Biochemist: The target is an ECF-subfamily RNA polymerase sigma-70 factor from Actinomycetes. Its largely helical site mixes greasy side chains with charged ones, so how does a binder cover the first kind without stranding the second away from water?

The target sequence is: MDPDPERPRAAGVGPGVATGSGVQTDRSLWEELQSGDEAALTALFHRHADAVYNFAFRRTSSWATAEEVVQATFTTLWRRAKARRVDTLTLESARPLLLVMAGYECGTALRTMKRQSALIDRLELVGDHGTEPDHSAAAAARVDDELAMSDIRRILSRIPARQREAIELVVWSGCTVAEAAKALGVPEGTVKSRLARARTSLAGLIDLGTKEELR

The starting 90-residue minibinder is: MMSELLEVILKDFFKNGRKDPEAFAKVLAIVLGVVFYNLISGGDEDFSEEEIEKLREELKEEIREVLEKYGDVLSEELKEVLKKELKKKE

Structural biologist: We can compare each variant with the parent sequence, meaning the best design up to that point. All the structures and binding outcomes here are predicted rather than measured.

Biochemist: Does the L32V variant enhance binding to the target?

Structural biologist: Yes, predicted binding improves greatly, and this becomes the parent sequence. On binder helix 2, Leu32 contacts the target's Ile167, Val171, Ala198 and Arg199, while valine keeps Ile167 and Arg199. Shedding contacts doesn't explain the gain, though a shorter side chain may let the helix seat more comfortably.

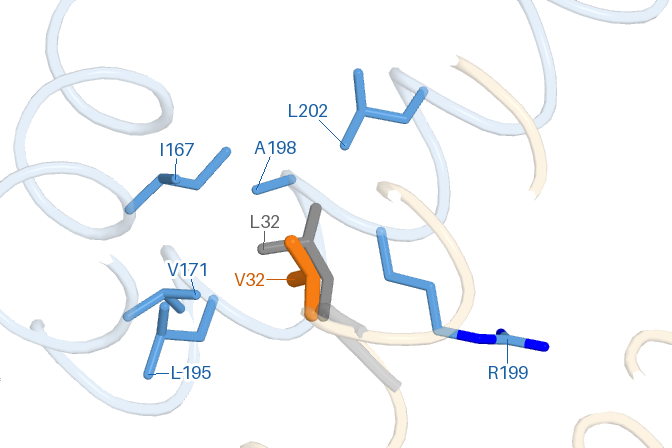
L32V is shown with the old side chain gray, the new one orange, and target residues, including Ile167, Val171 and Arg199, blue. The close-ups each come from a single predicted structure, whose polar contacts are dashed; some don't hold up in repeat predictions, and the text doesn't count them.

Biochemist: What consequence does L59F have?

Structural biologist: Modelled binding becomes weaker, so leucine stays. On binder helix 3, Leu59 grazes the target's Arg199, whereas phenylalanine finds no lasting partner. The ring may fit poorly there.

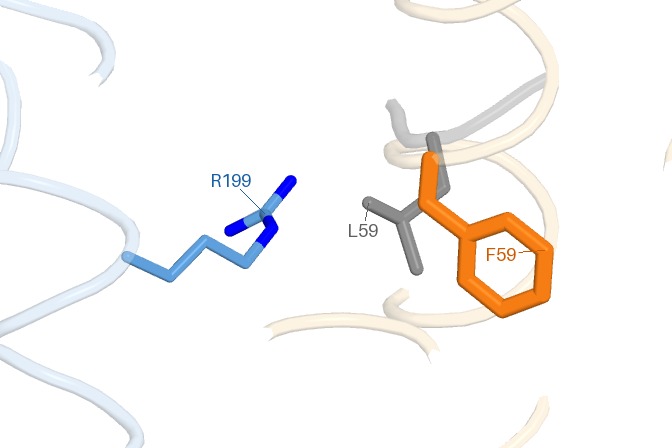
L59F is shown with target Arg199.

Biochemist: Does L39Q weaken or strengthen the association?

Structural biologist: It strengthens it in the prediction and is carried forward. Leu39, on binder helix 2, rests against target Val177. Glutamine keeps that contact, adds target Thr176 and hydrogen-bonds to the Val177 backbone, which leucine's side chain cannot do. The binder also shifts, bringing its Lys26 and Ala29 against target Ala203, so the amide's bond may be only part of the benefit.

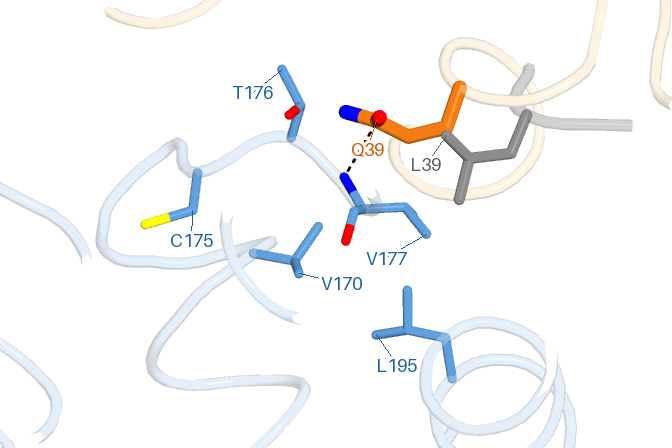
L39Q is shown with target Thr176 and Val177.

Biochemist: What's the binding verdict on A25R?

Structural biologist: Indifferent, with no real change predicted, so alanine stays. Ala25 on binder helix 2 touches target Leu205. Arginine also reaches target Ile155, Leu202 and Ile206 and bonds to the Leu202 backbone. Its charge sits near target Arg158, however, and binder Lys26 loses a hydrogen bond, perhaps cancelling the gains.

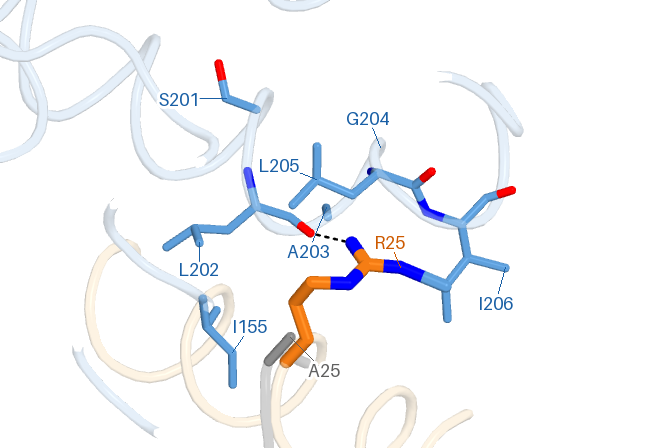
A25R is shown with target Ile155, Leu202, Leu205 and Ile206.

Biochemist: Does A29D enhance binding?

Structural biologist: No, it reduces predicted binding and is dropped. Ala29 on binder helix 2 lies against target Leu202 and Ala203. Aspartate keeps Leu202 and forms a salt bridge with target Arg199, but binder Glu58 loses its own bridge to that arginine. It seems to trade one ion pair for another while putting charge beside a greasy surface.

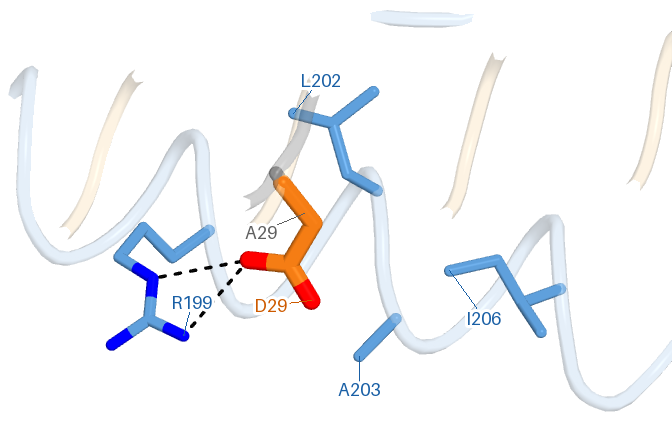
A29D is shown with target Arg199, Leu202 and Ala203.

Biochemist: What does L6T+E62D do to binding?

Structural biologist: Computed binding becomes stronger, and both mutations join the parent sequence. Threonine on binder helix 1 retains leucine's contact with target Trp172, and aspartate on helix 3 retains glutamate's salt bridge with target Arg199. Those unchanged partners don't explain the gain, and neither mutation can be credited alone.

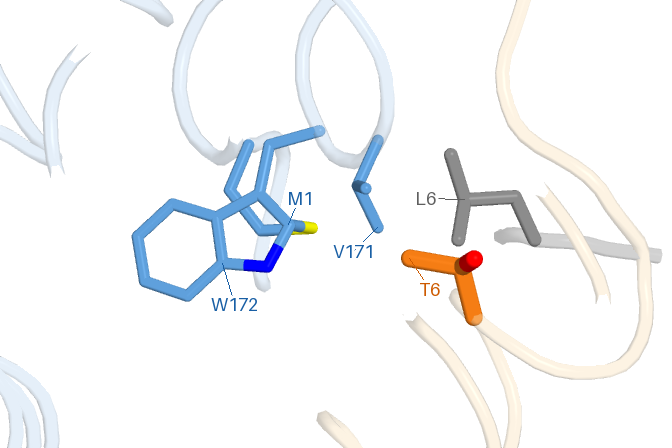
L6T is shown with target Val171 and Trp172.

Biochemist: Does P21L weaken or strengthen the association?

Structural biologist: Neither, by prediction, so proline stays. Pro21 on binder helix 2 meets target Leu208, and leucine adds target Ile155, apparently to little effect.

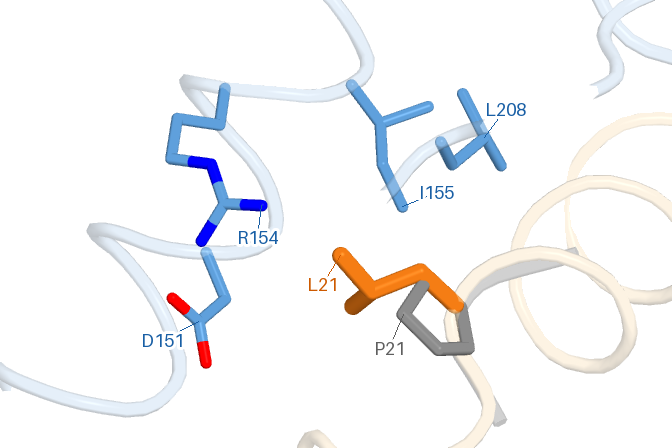
P21L is shown with target Ile155 and Leu208.

Biochemist: What's the verdict on V32P?

Structural biologist: Unfavorable, with far weaker predicted binding, so valine remains. Binder Val32 now nestles among target Ile167, Val171, Leu195 and Arg199, and proline holds only Ile167. Lacking a backbone amide hydrogen, it probably also distorts helix 2 at the heart of the interface.

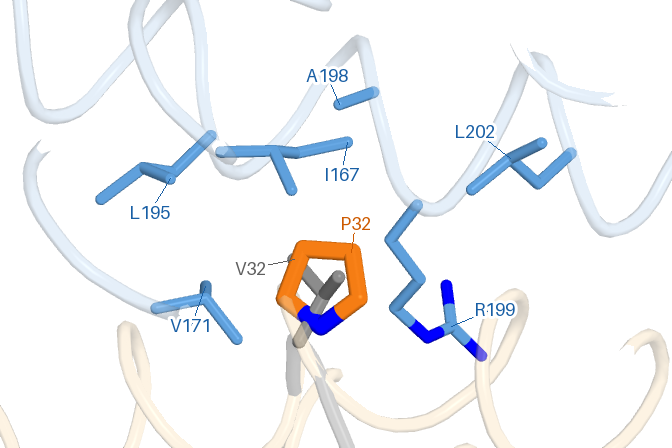
V32P is shown with target Ile167, Val171, Leu195 and Arg199.

Biochemist: Does A29Y enhance binding?

Structural biologist: No, modelled binding falls, and alanine is retained. Tyrosine keeps alanine's target partners, Leu202 and Ala203, adds Ile206 and hydrogen-bonds to Arg199. Yet the binder's Pro21, Lys26 and Leu59 lose interactions, suggesting that accommodating the rigid ring disturbs the fit elsewhere.

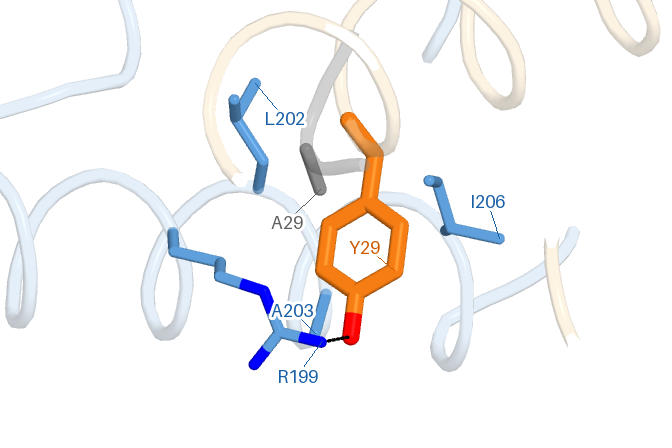
A29Y is shown with target Arg199, Leu202, Ala203 and Ile206.

Biochemist: What consequence does L10V+R18F have?

Structural biologist: Binding is expected to weaken, so neither is kept. On binder helix 1, Leu10 brushes target Ile152 and Arg18 forms a salt bridge with target Asp151. Neither replacement keeps a steady hold on the target, and either loss could contribute.

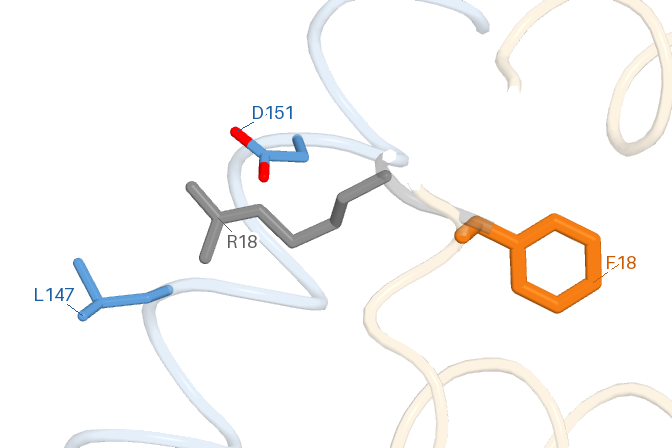
R18F is shown with target Leu147 and Asp151.

Biochemist: On the current parent sequence, does A25R weaken or strengthen the association?

Structural biologist: Again it does neither in the model and is left out. Alanine only skims target Ile155, Leu202 and Leu205. Arginine leans on the first two, bonds to the Leu202 backbone and pairs with target Asp207, while binder Pro21 loses target Leu208. Immobilizing a flexible, well-hydrated side chain may cost what those interactions earn.

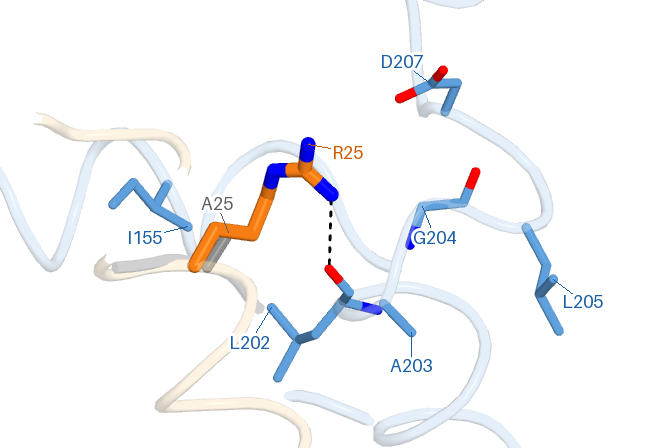
A25R is shown with target Ile155, Leu202 and Asp207.

Biochemist: What's the binding verdict on I9F?

Structural biologist: Favorable, with stronger predicted binding, and it enters the parent sequence. Ile9 on binder helix 1 has no stable target contact, while phenylalanine lightly touches target Trp172. An aromatic neighbor may suit that tryptophan, but the binder's Pro21 and Phe24 lose contacts, so the explanation is incomplete.

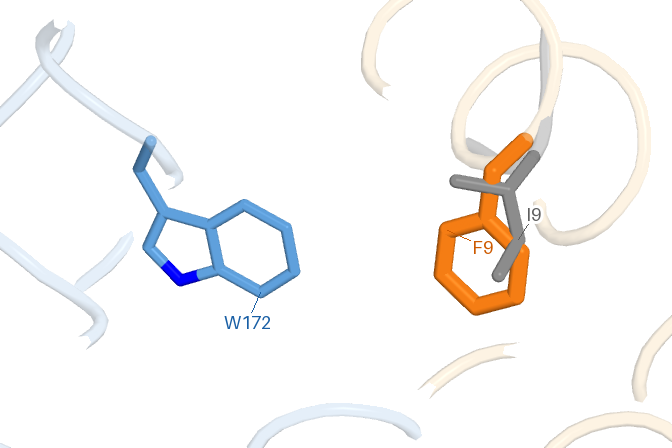
I9F is shown with target Trp172.

Biochemist: Does F13L+A29L enhance binding?

Structural biologist: No, predicted binding is essentially unaltered, and the pair is set aside. Phe13 on binder helix 1 covers target Asp151, Ile152 and Ile155, whereas leucine meets Ala148 and Ile152. At binder position 29, leucine adds target Arg199 and Ala203 to alanine's Leu202 contact. Both hydrophobic swaps may be tolerated, or their effects may cancel.

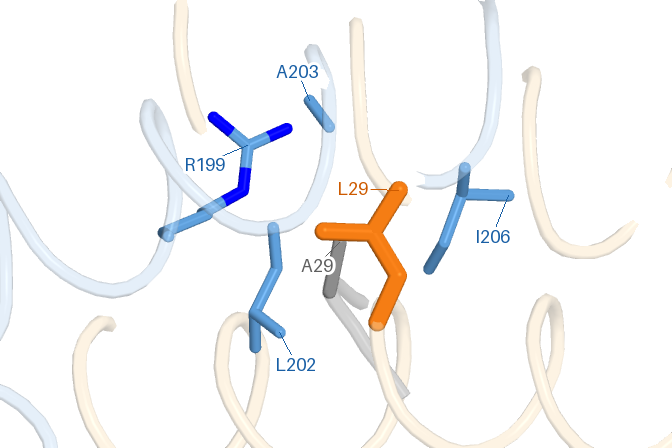
A29L is shown with target Arg199, Leu202 and Ala203.

Biochemist: What follows from R18N?

Structural biologist: Computed binding is about unchanged, so arginine stays. Asparagine gives up the salt bridge to target Asp151 and only grazes that residue and target Arg154 and Ile155. The bridge therefore looks dispensable, and its loss alone probably doesn't explain L10V+R18F.

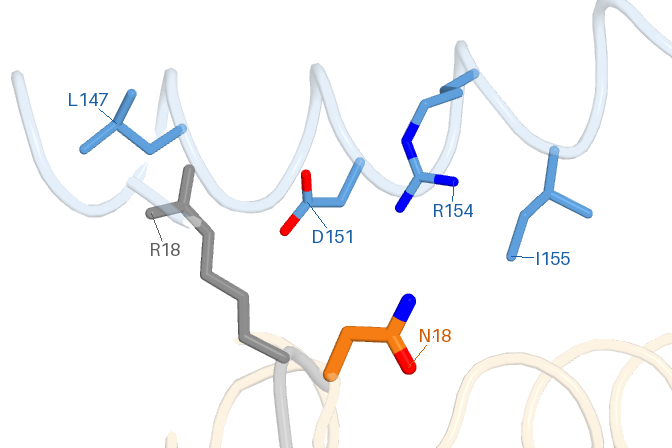
R18N is shown with target Asp151, Arg154 and Ile155.

Biochemist: Does P21L+F36L weaken or strengthen the association?

Structural biologist: It is predicted to do neither, so the parent sequence stands. On binder helix 2, Leu21 exchanges proline's faint touch on target Ile155 for Arg154 and Leu208. Binder Leu36 meets target Lys192, Leu195 and Ala196 just as phenylalanine does, hinting that the ring is optional, although that mutation isn't tested alone.

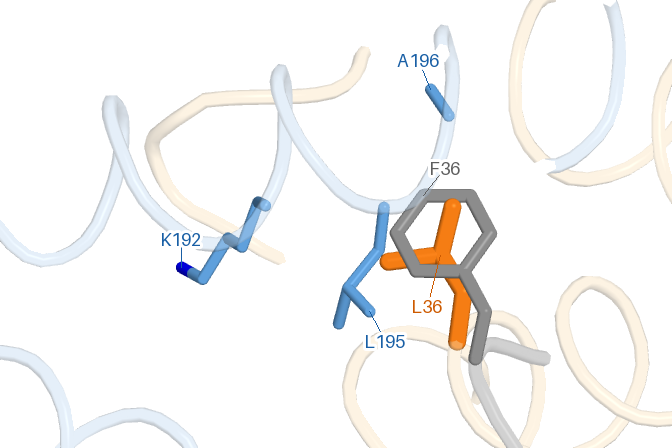
F36L is shown with target Lys192, Leu195 and Ala196.

Biochemist: What's the verdict on V31W?

Structural biologist: Unfavorable, with weaker modelled binding, so valine is kept. Val31 on binder helix 2 just reaches target Val171. Tryptophan presses against target Val171 and Trp172, but the binder's Met2 and Thr6 lose their hold on that patch, as though crowded out.

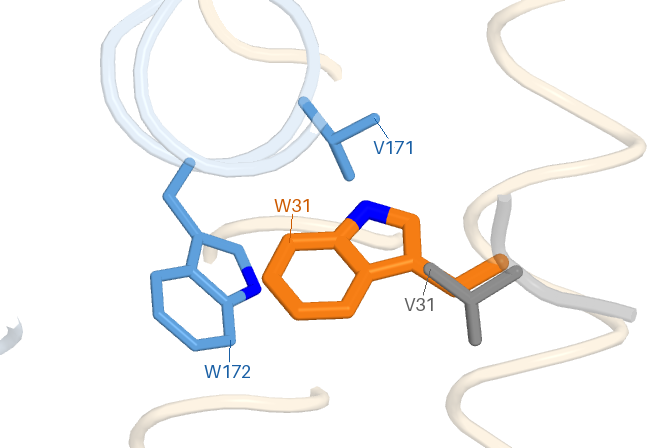
V31W is shown with target Val171 and Trp172.

Biochemist: Which design comes out best overall?

Structural biologist: The one carrying L6T+I9F+L32V+L39Q+E62D, which is predicted to bind far better than the start and has a confidently modelled interface.

Its sequence is: MMSELTEVFLKDFFKNGRKDPEAFAKVLAIVVGVVFYNQISGGDEDFSEEEIEKLREELKEDIREVLEKYGDVLSEELKEVLKKELKKKE

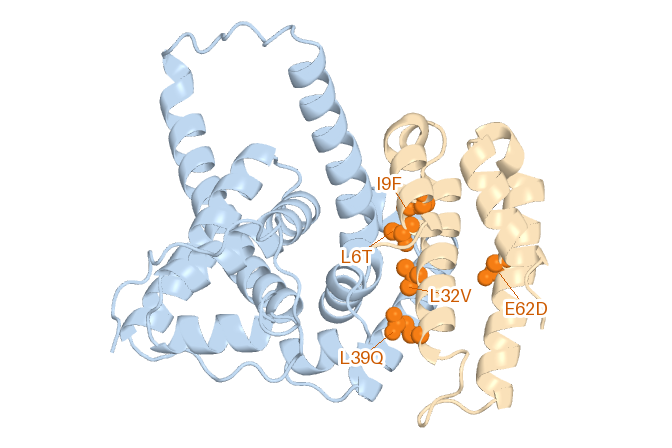
The whole final complex is shown with the target pale blue, the binder pale orange and side chains that differ from the start as orange spheres.

Biochemist: So what does this target want from a binder?

Structural biologist: The predictions favor a closely fitting hydrophobic center with polar partners around it. On binder helix 2, that means compact valine at 32 against target Ile167 and Arg199, a hydrophobic residue at 36, and glutamine at 39 to bond with the target's Val177 backbone. On helix 1, nonpolar residues at 13 and 14 cover the region around target Ile152, while Thr6 and Phe9 lie by target Trp172. Binder acids at 44 and 46 pair with target Lys192, and those at 58 and 62 with target Arg199.

Longer side chains at binder positions 21 and 25 bring no predicted benefit. The predictions disfavor proline at 32, aspartate or tyrosine at 29, tryptophan at 31, phenylalanine at 59 and the L10V+R18F pair. Touching more of the target is not enough, so weigh each new contact against what it displaces.